# Nanobody design review: a hypervirulence-associated TUDOR domain

A small domain built from short strands and loops offers a binder an awkward mix of charged side chains, exposed backbone and scattered nonpolar patches. The chemical problem is to cover enough of that surface without burying polar groups that have no partner. The target here is the hypervirulence associated protein TUDOR domain-containing protein from Enterobacterales, and the binder is a nanobody (VHH). Every structure and binding effect described below is computed rather than measured.

Target sequence: MTFKLGDEVSWISSASGITKKKIGNVVDVIAPGVSVHKSKFKDDLDASTIPRKEESYVVCVGPRPGSRAKPKYYWPRVSALSLHKDK

Starting nanobody: EVQLVESGGGLVQAGGSLGLSCSASGLTVDYYNHGWYRQAPGKQREFVARINVPGVIQYADTVKGRFTISRDNAKNTVYLQMNSLKPEDTAVYYCSSWWIIDDAYWGQGTLVTVSS

Backbone model:
């Protein structure tokens, strides 16, 4: 399944033994074989830079409603992504 | 607390122009999706324009080429410039911002009346 800039996507993530559903917006599209280090969001990611063989996506998760926290950026596996909703 | 405050509505003659503003507080405009919607009396609310987090823009077919959505990060404001206005554009215009569609914030609305 492919996505485009601005798509709302969701996935399940596990961190520190906790499983959480994340929802965010696609903010960058990474071509097959291209390192995520080439993304304009490279400094916001805490992820491996090993290129993937398929098109992949940087996803921005905004702060919880009412929070002033900075957004967080992820590079989830494409197989974990689902389209959340169209607006 | 997040607040969206629309302004710029009013009475304008057909063929005229009007600029709407949506001033945001409690959120950073760059980190949210934003949309303009409108509702005429007795009609369902309809989509007008949207600018998403990466800056991709979409318009309803009925307003393409006449309306322009934009955002100004320094002023934390979203705009809707409306040109070549028609009487059928008469409606209350609402600004909406969302991170997740289910948790959208809405402004109070601003009335636009287009006289023939």

Numbering runs sequentially along each chain and follows no antibody scheme. Each round applies its changes to the reference, the best design so far. The starting design is the first reference, and it has no reliable modelled position on the target.

## CDR3 and CDR1

Round 1 makes W99Y in CDR3, where the tryptophan has no assignable contacts. For this change, predicted binding to the target is lower. The variant has no reliable position either, so contacts cannot explain the loss.

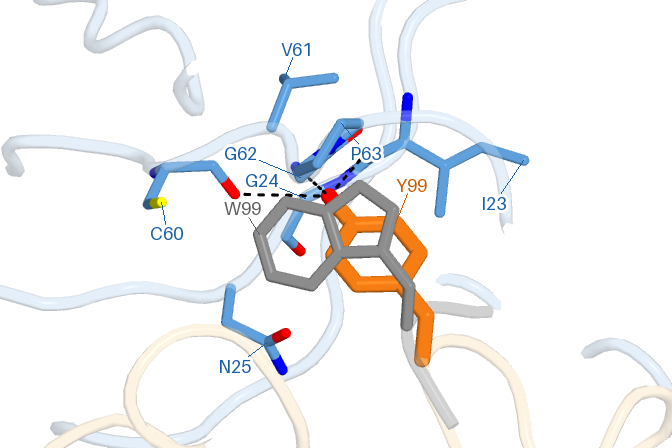
W99Y near the target's I23–N25 and C60–P63, with the old side chain gray, the new one orange and target residues blue. Dashes in these pictures mark polar contacts in a single prediction; the text goes by what most predictions agree on, which may be fewer bonds.

Round 2 combines G26D+I101G+D102E, one change in CDR1 and two in CDR3, none at a position with known contacts. The variant's computed binding is weaker than that of the reference. Its placement remains uncertain, and the three effects cannot be separated.

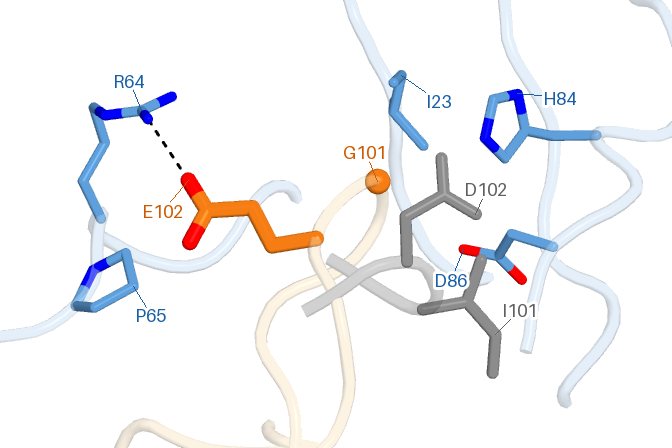
I101G+D102E near the target's I23, R64, P65, H84 and D86, with the old binder laid onto the new pose.

Round 3 shortens a CDR3 side chain that has no established partner, with I100V. Carrying it, the binder is predicted to be impaired in binding. There is still no dependable interface to show why.

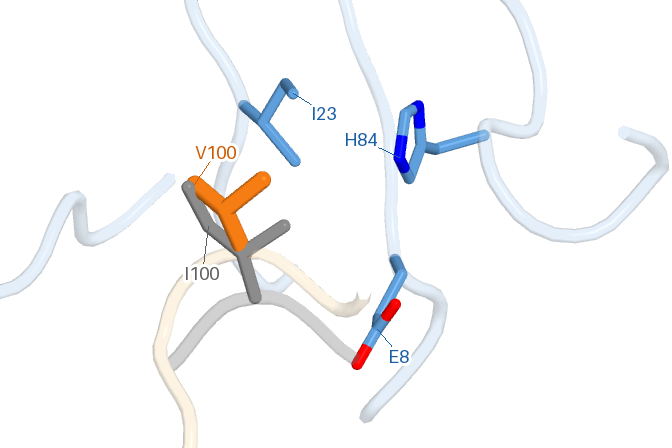
I100V beside the target's E8, I23 and H84.

Round 4 makes I100E+Y105M, again in CDR3 and again with no known contacts to lose. Predicted affinity after this pair is reduced. The complex stays poorly defined, and the starting design remains the reference.

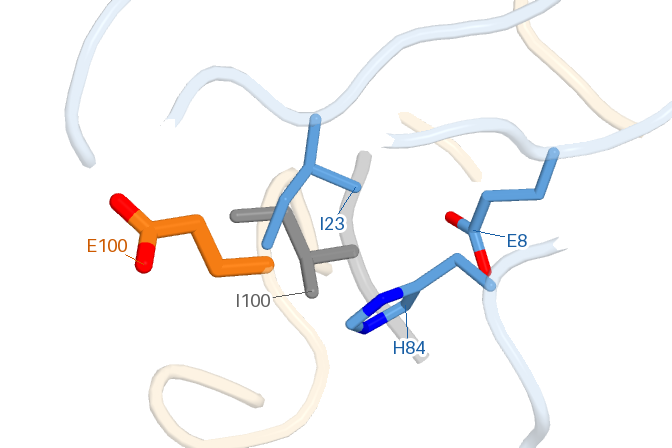
I100E beside the target's E8, I23 and H84.

Round 5 joins two CDR1 changes to one in CDR3, Y31W+N33R+I100V, all at positions without a defined partner. What this set does to modelled binding is strengthen it, and all three changes enter the reference. The binder now has a credible position. Its W31 lies against the target's P63, K70 and P71, its R33 forms a salt bridge with D86, and its V100 rests on E8 and I23. An aromatic ring on prolines and a charge pair are both plausible anchors. I100V alone did not help in round 3, so the gain presumably needs at least one CDR1 change.

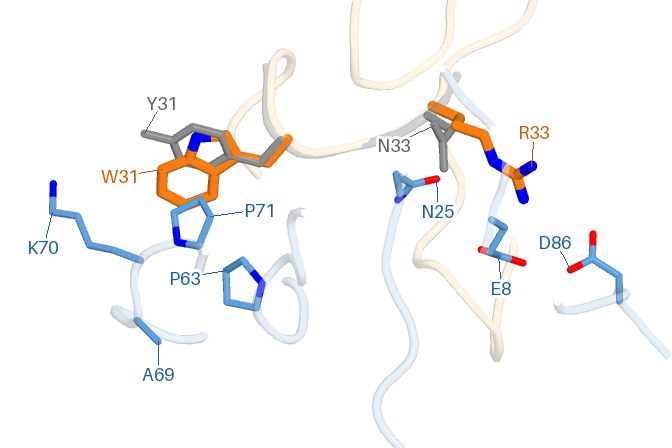
Y31W+N33R with the target's E8, N25, P63, K70, P71 and D86.

Round 6 makes W98R in CDR3, replacing a tryptophan that keeps no consistent contact with the target. For W98R, predicted binding is higher, and the change is carried forward. The arginine forms salt bridges with the target's E8 and D86. Its long, positively charged side chain probably suits this acidic pair in a way the neutral indole could not.

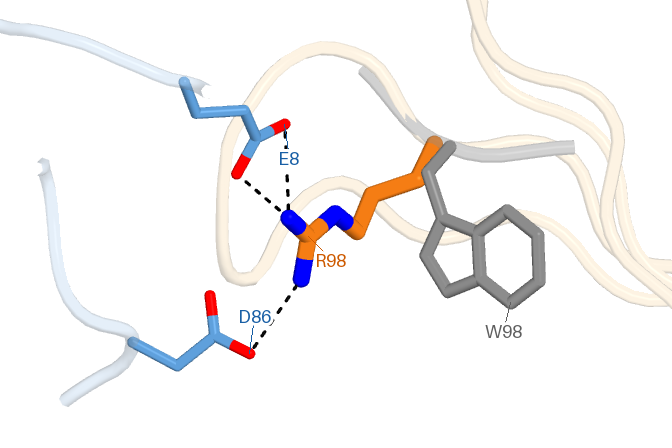
W98R with the target's E8 and D86.

## Around the target's G62–G66 loop

Round 7 makes Y32Q in CDR1. The tyrosine hydrogen-bonds to the backbone of the target's P63 and lies against P65. The variant's computed binding is weaker than that of the reference. Glutamine only grazes the two prolines. Although it can donate hydrogen bonds, it apparently cannot replace a rigid ring that covers one proline while presenting a hydroxyl to the other's backbone.

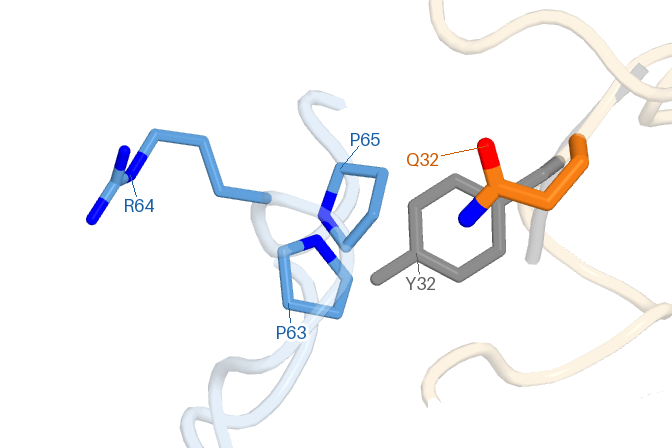
Y32Q beside the target's P63, R64 and P65.

Round 8 makes Y105W, at a CDR3 residue that also rests on the target's P65. Carrying it, the binder is about unchanged in predicted binding, and the reference keeps Y105. Tryptophan covers the same proline, while the binder's framework residue V2 loses its contact there. Either ring seems adequate, with no evident benefit from extra size.

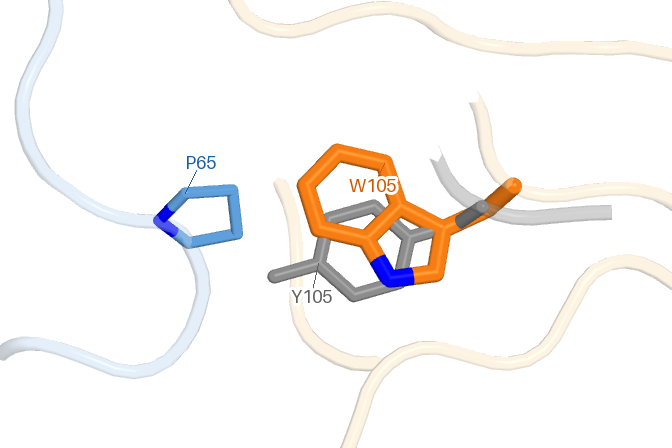
Y105W against the target's P65.

Round 9 makes Y32S, at the tyrosine that engages the target's P63 backbone and P65. Predicted affinity is sharply reduced. The binder no longer has a reliable position. Serine keeps a hydroxyl but has neither the reach nor the flat face of tyrosine, which likely explains why it cannot stand in.

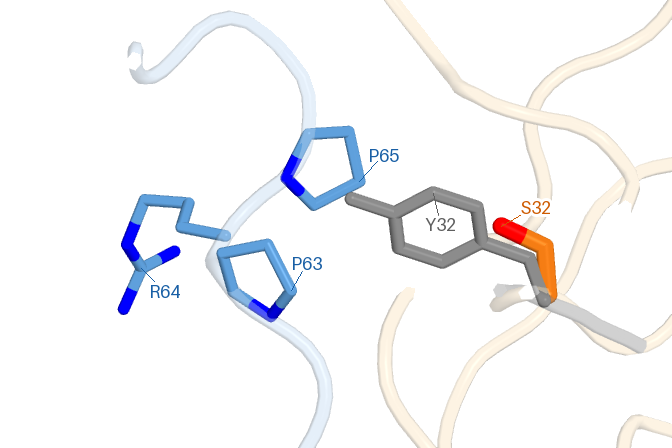
Y32S near the target's P63, R64 and P65, with the variant laid onto the earlier design's pose.

Round 10 makes Y32P+D102R. The binder's Y32 holds the same two prolines, while its D102 only brushes the target's K87. The pair is predicted to weaken binding greatly. Again the model cannot place the binder with confidence. Losing the tyrosine could be enough, given rounds 7 and 9, but an arginine near K87 might also add repulsion.

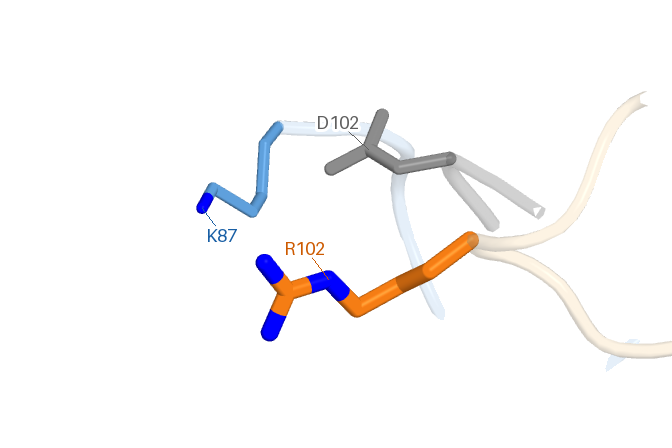
D102R near the target's K87, with the variant laid onto the earlier design's pose.

Round 11 makes W99F in CDR3. The tryptophan spans the target's G62, P63, R64 and P65 and hydrogen-bonds to the G62 backbone. For W99F, computed binding is far lower. Phenylalanine touches only P65, and a new salt bridge from the binder's D102 to the target's R64 does not compensate. The indole's breadth and its NH donor probably both matter, although this change removes them together.

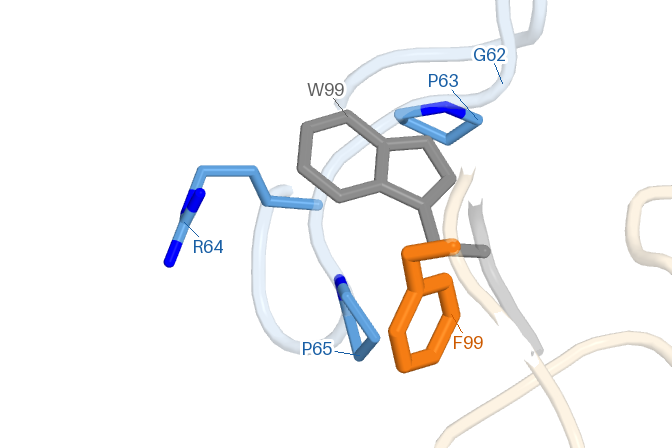
W99F along the target's G62–P65 loop.

Round 12 makes G26R+W31Y in CDR1, the second change restoring the starting residue. The binder's G26 shares a backbone-to-backbone hydrogen bond with the target's G66, and its W31 covers P63, K70 and P71. The variant's predicted binding is stronger than that of the reference, so both changes are kept. R26 retains the backbone bond and adds another hydrogen bond to the G66 backbone. Y31 holds both prolines but gives up K70. The added bond may contribute, but neither change is tested alone.

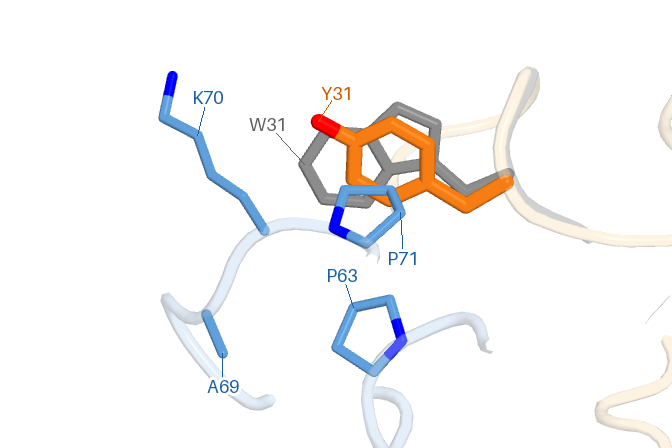
W31Y with the target's P63, A69, K70 and P71.

## CDR2, CDR3 and the target's strands

Round 13 makes P54Y in CDR2, where proline nestles against the target's L5, G6 and V27. Carrying it, the binder is severely impaired in predicted binding. No dependable bound position remains. Tyrosine may be too bulky for this patch, and removing proline may also loosen the loop.

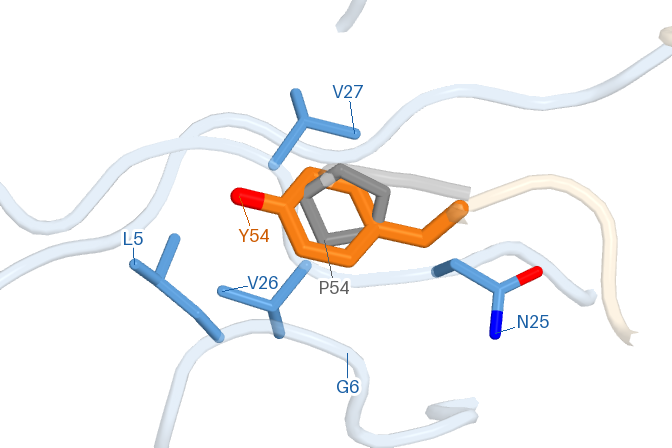
P54Y near the target's L5, G6 and N25–V27.

Round 14 combines Y32F+V53K+W99F. The binder's Y32 and W99 both lie on the target's proline-rich loop and hydrogen-bond to its backbone, while V53 in CDR2 rests on N25. Predicted affinity is greatly reduced. The binder's placement becomes uncertain. W99F was already costly alone, so the result says little about the Y32 hydroxyl or about lysine at position 53.

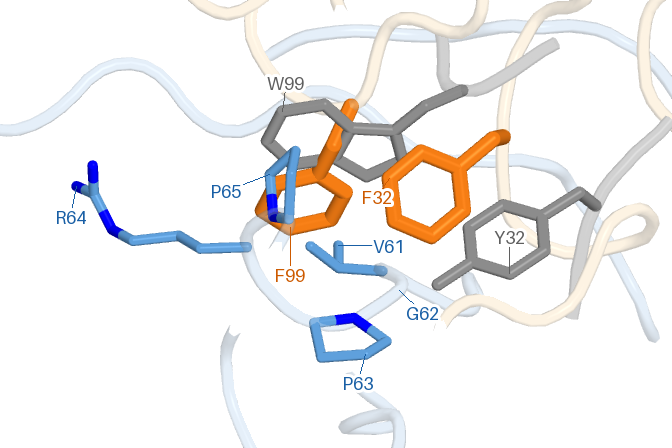
W99F+Y32F beside the target's V61–P65.

Round 15 makes I101G in CDR3, where isoleucine leans on the target's I23. What I101G does to modelled binding is strengthen it, and the variant becomes the reference. Glycine only skims the target's E8 and H84, but the binder's Y31 gains contacts with C60 and G62, and its V100 gains G24. Removing the side chain may let the neighboring residues settle closer. The same change was part of the weaker variant in round 2, but with different companions and no defined interface.

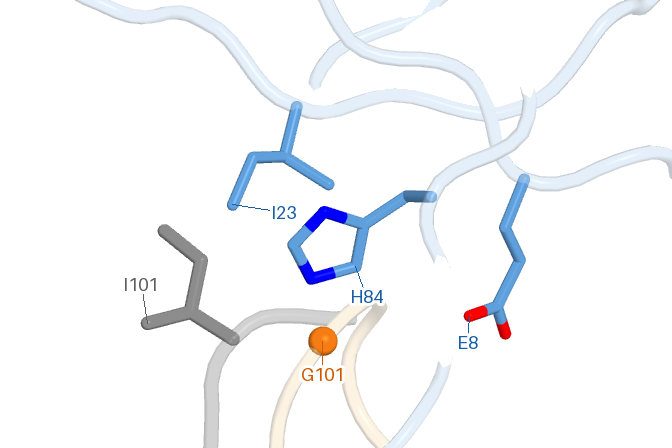
I101G near the target's E8, I23 and H84.

Round 16 makes P54M, at the CDR2 proline on the target's L5, G6 and V27. For P54M, predicted binding is far lower, and the reference stands. Methionine touches the same residues, yet the binder's Y31 loses C60 and its V100 loses N25. Together with round 13, this suggests that proline's compact, rigid shape helps seat the wider interface.

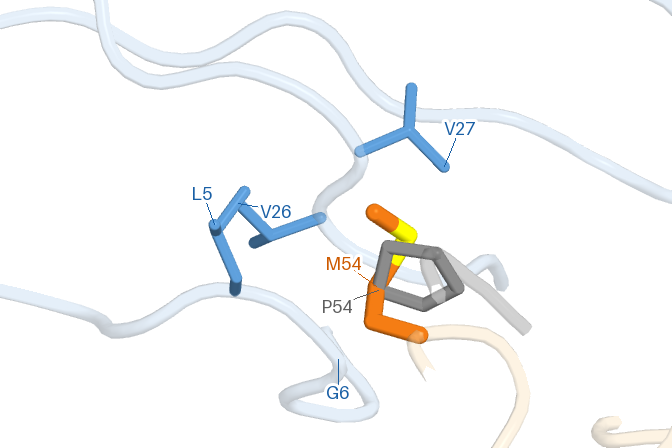
P54M with the target's L5, G6, V26 and V27.

## What this target wants

The best design is that of round 15, which differs from the start by G26R+N33R+W98R+I100V+I101G. Its predicted binding is far better than the start's, and its interface is modelled with moderate confidence.

Final nanobody: EVQLVESGGGLVQAGGSLGLSCSASRLTVDYYRHGWYRQAPGKQREFVARINVPGVIQYADTVKGRFTISRDNAKNTVYLQMNSLKPEDTAVYYCSSRWVGDDAYWGQGTLVTVSS

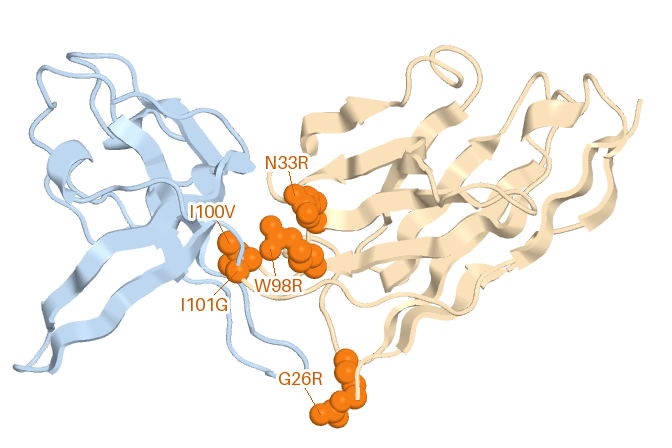
The whole final complex, with the target pale blue, the binder pale orange and side chains that differ from the start as orange spheres.

The predictions favor aromatic cover for the target's G62–P65 loop, paired with hydrogen bonds to its backbone. The binder's W99 and Y32 provide both, and every replacement tried at either position fares worse. Y31 adds packing from C60 to P71, while position 105 accepts tyrosine or tryptophan against P65.

At the target's E8 and D86, the predictions favor arginine at binder position 98. The case for the binder's R33 and R26 is less direct. Neither is tested alone, and the final model shows neither R33's salt bridge nor R26's extra hydrogen bond, only the backbone pairing of R26 with the target's G66.

Along the strands, compact residues are favored: the binder's V100 on E8 and I23–N25, glycine beside it at 101, and P54 on L5, G6 and V27. Its V53 and V56 add contacts with N25 and L5, respectively. The changes to avoid, by these predictions, are a smaller ring at 99, loss of the ring at 32, and a larger side chain in place of proline at 54.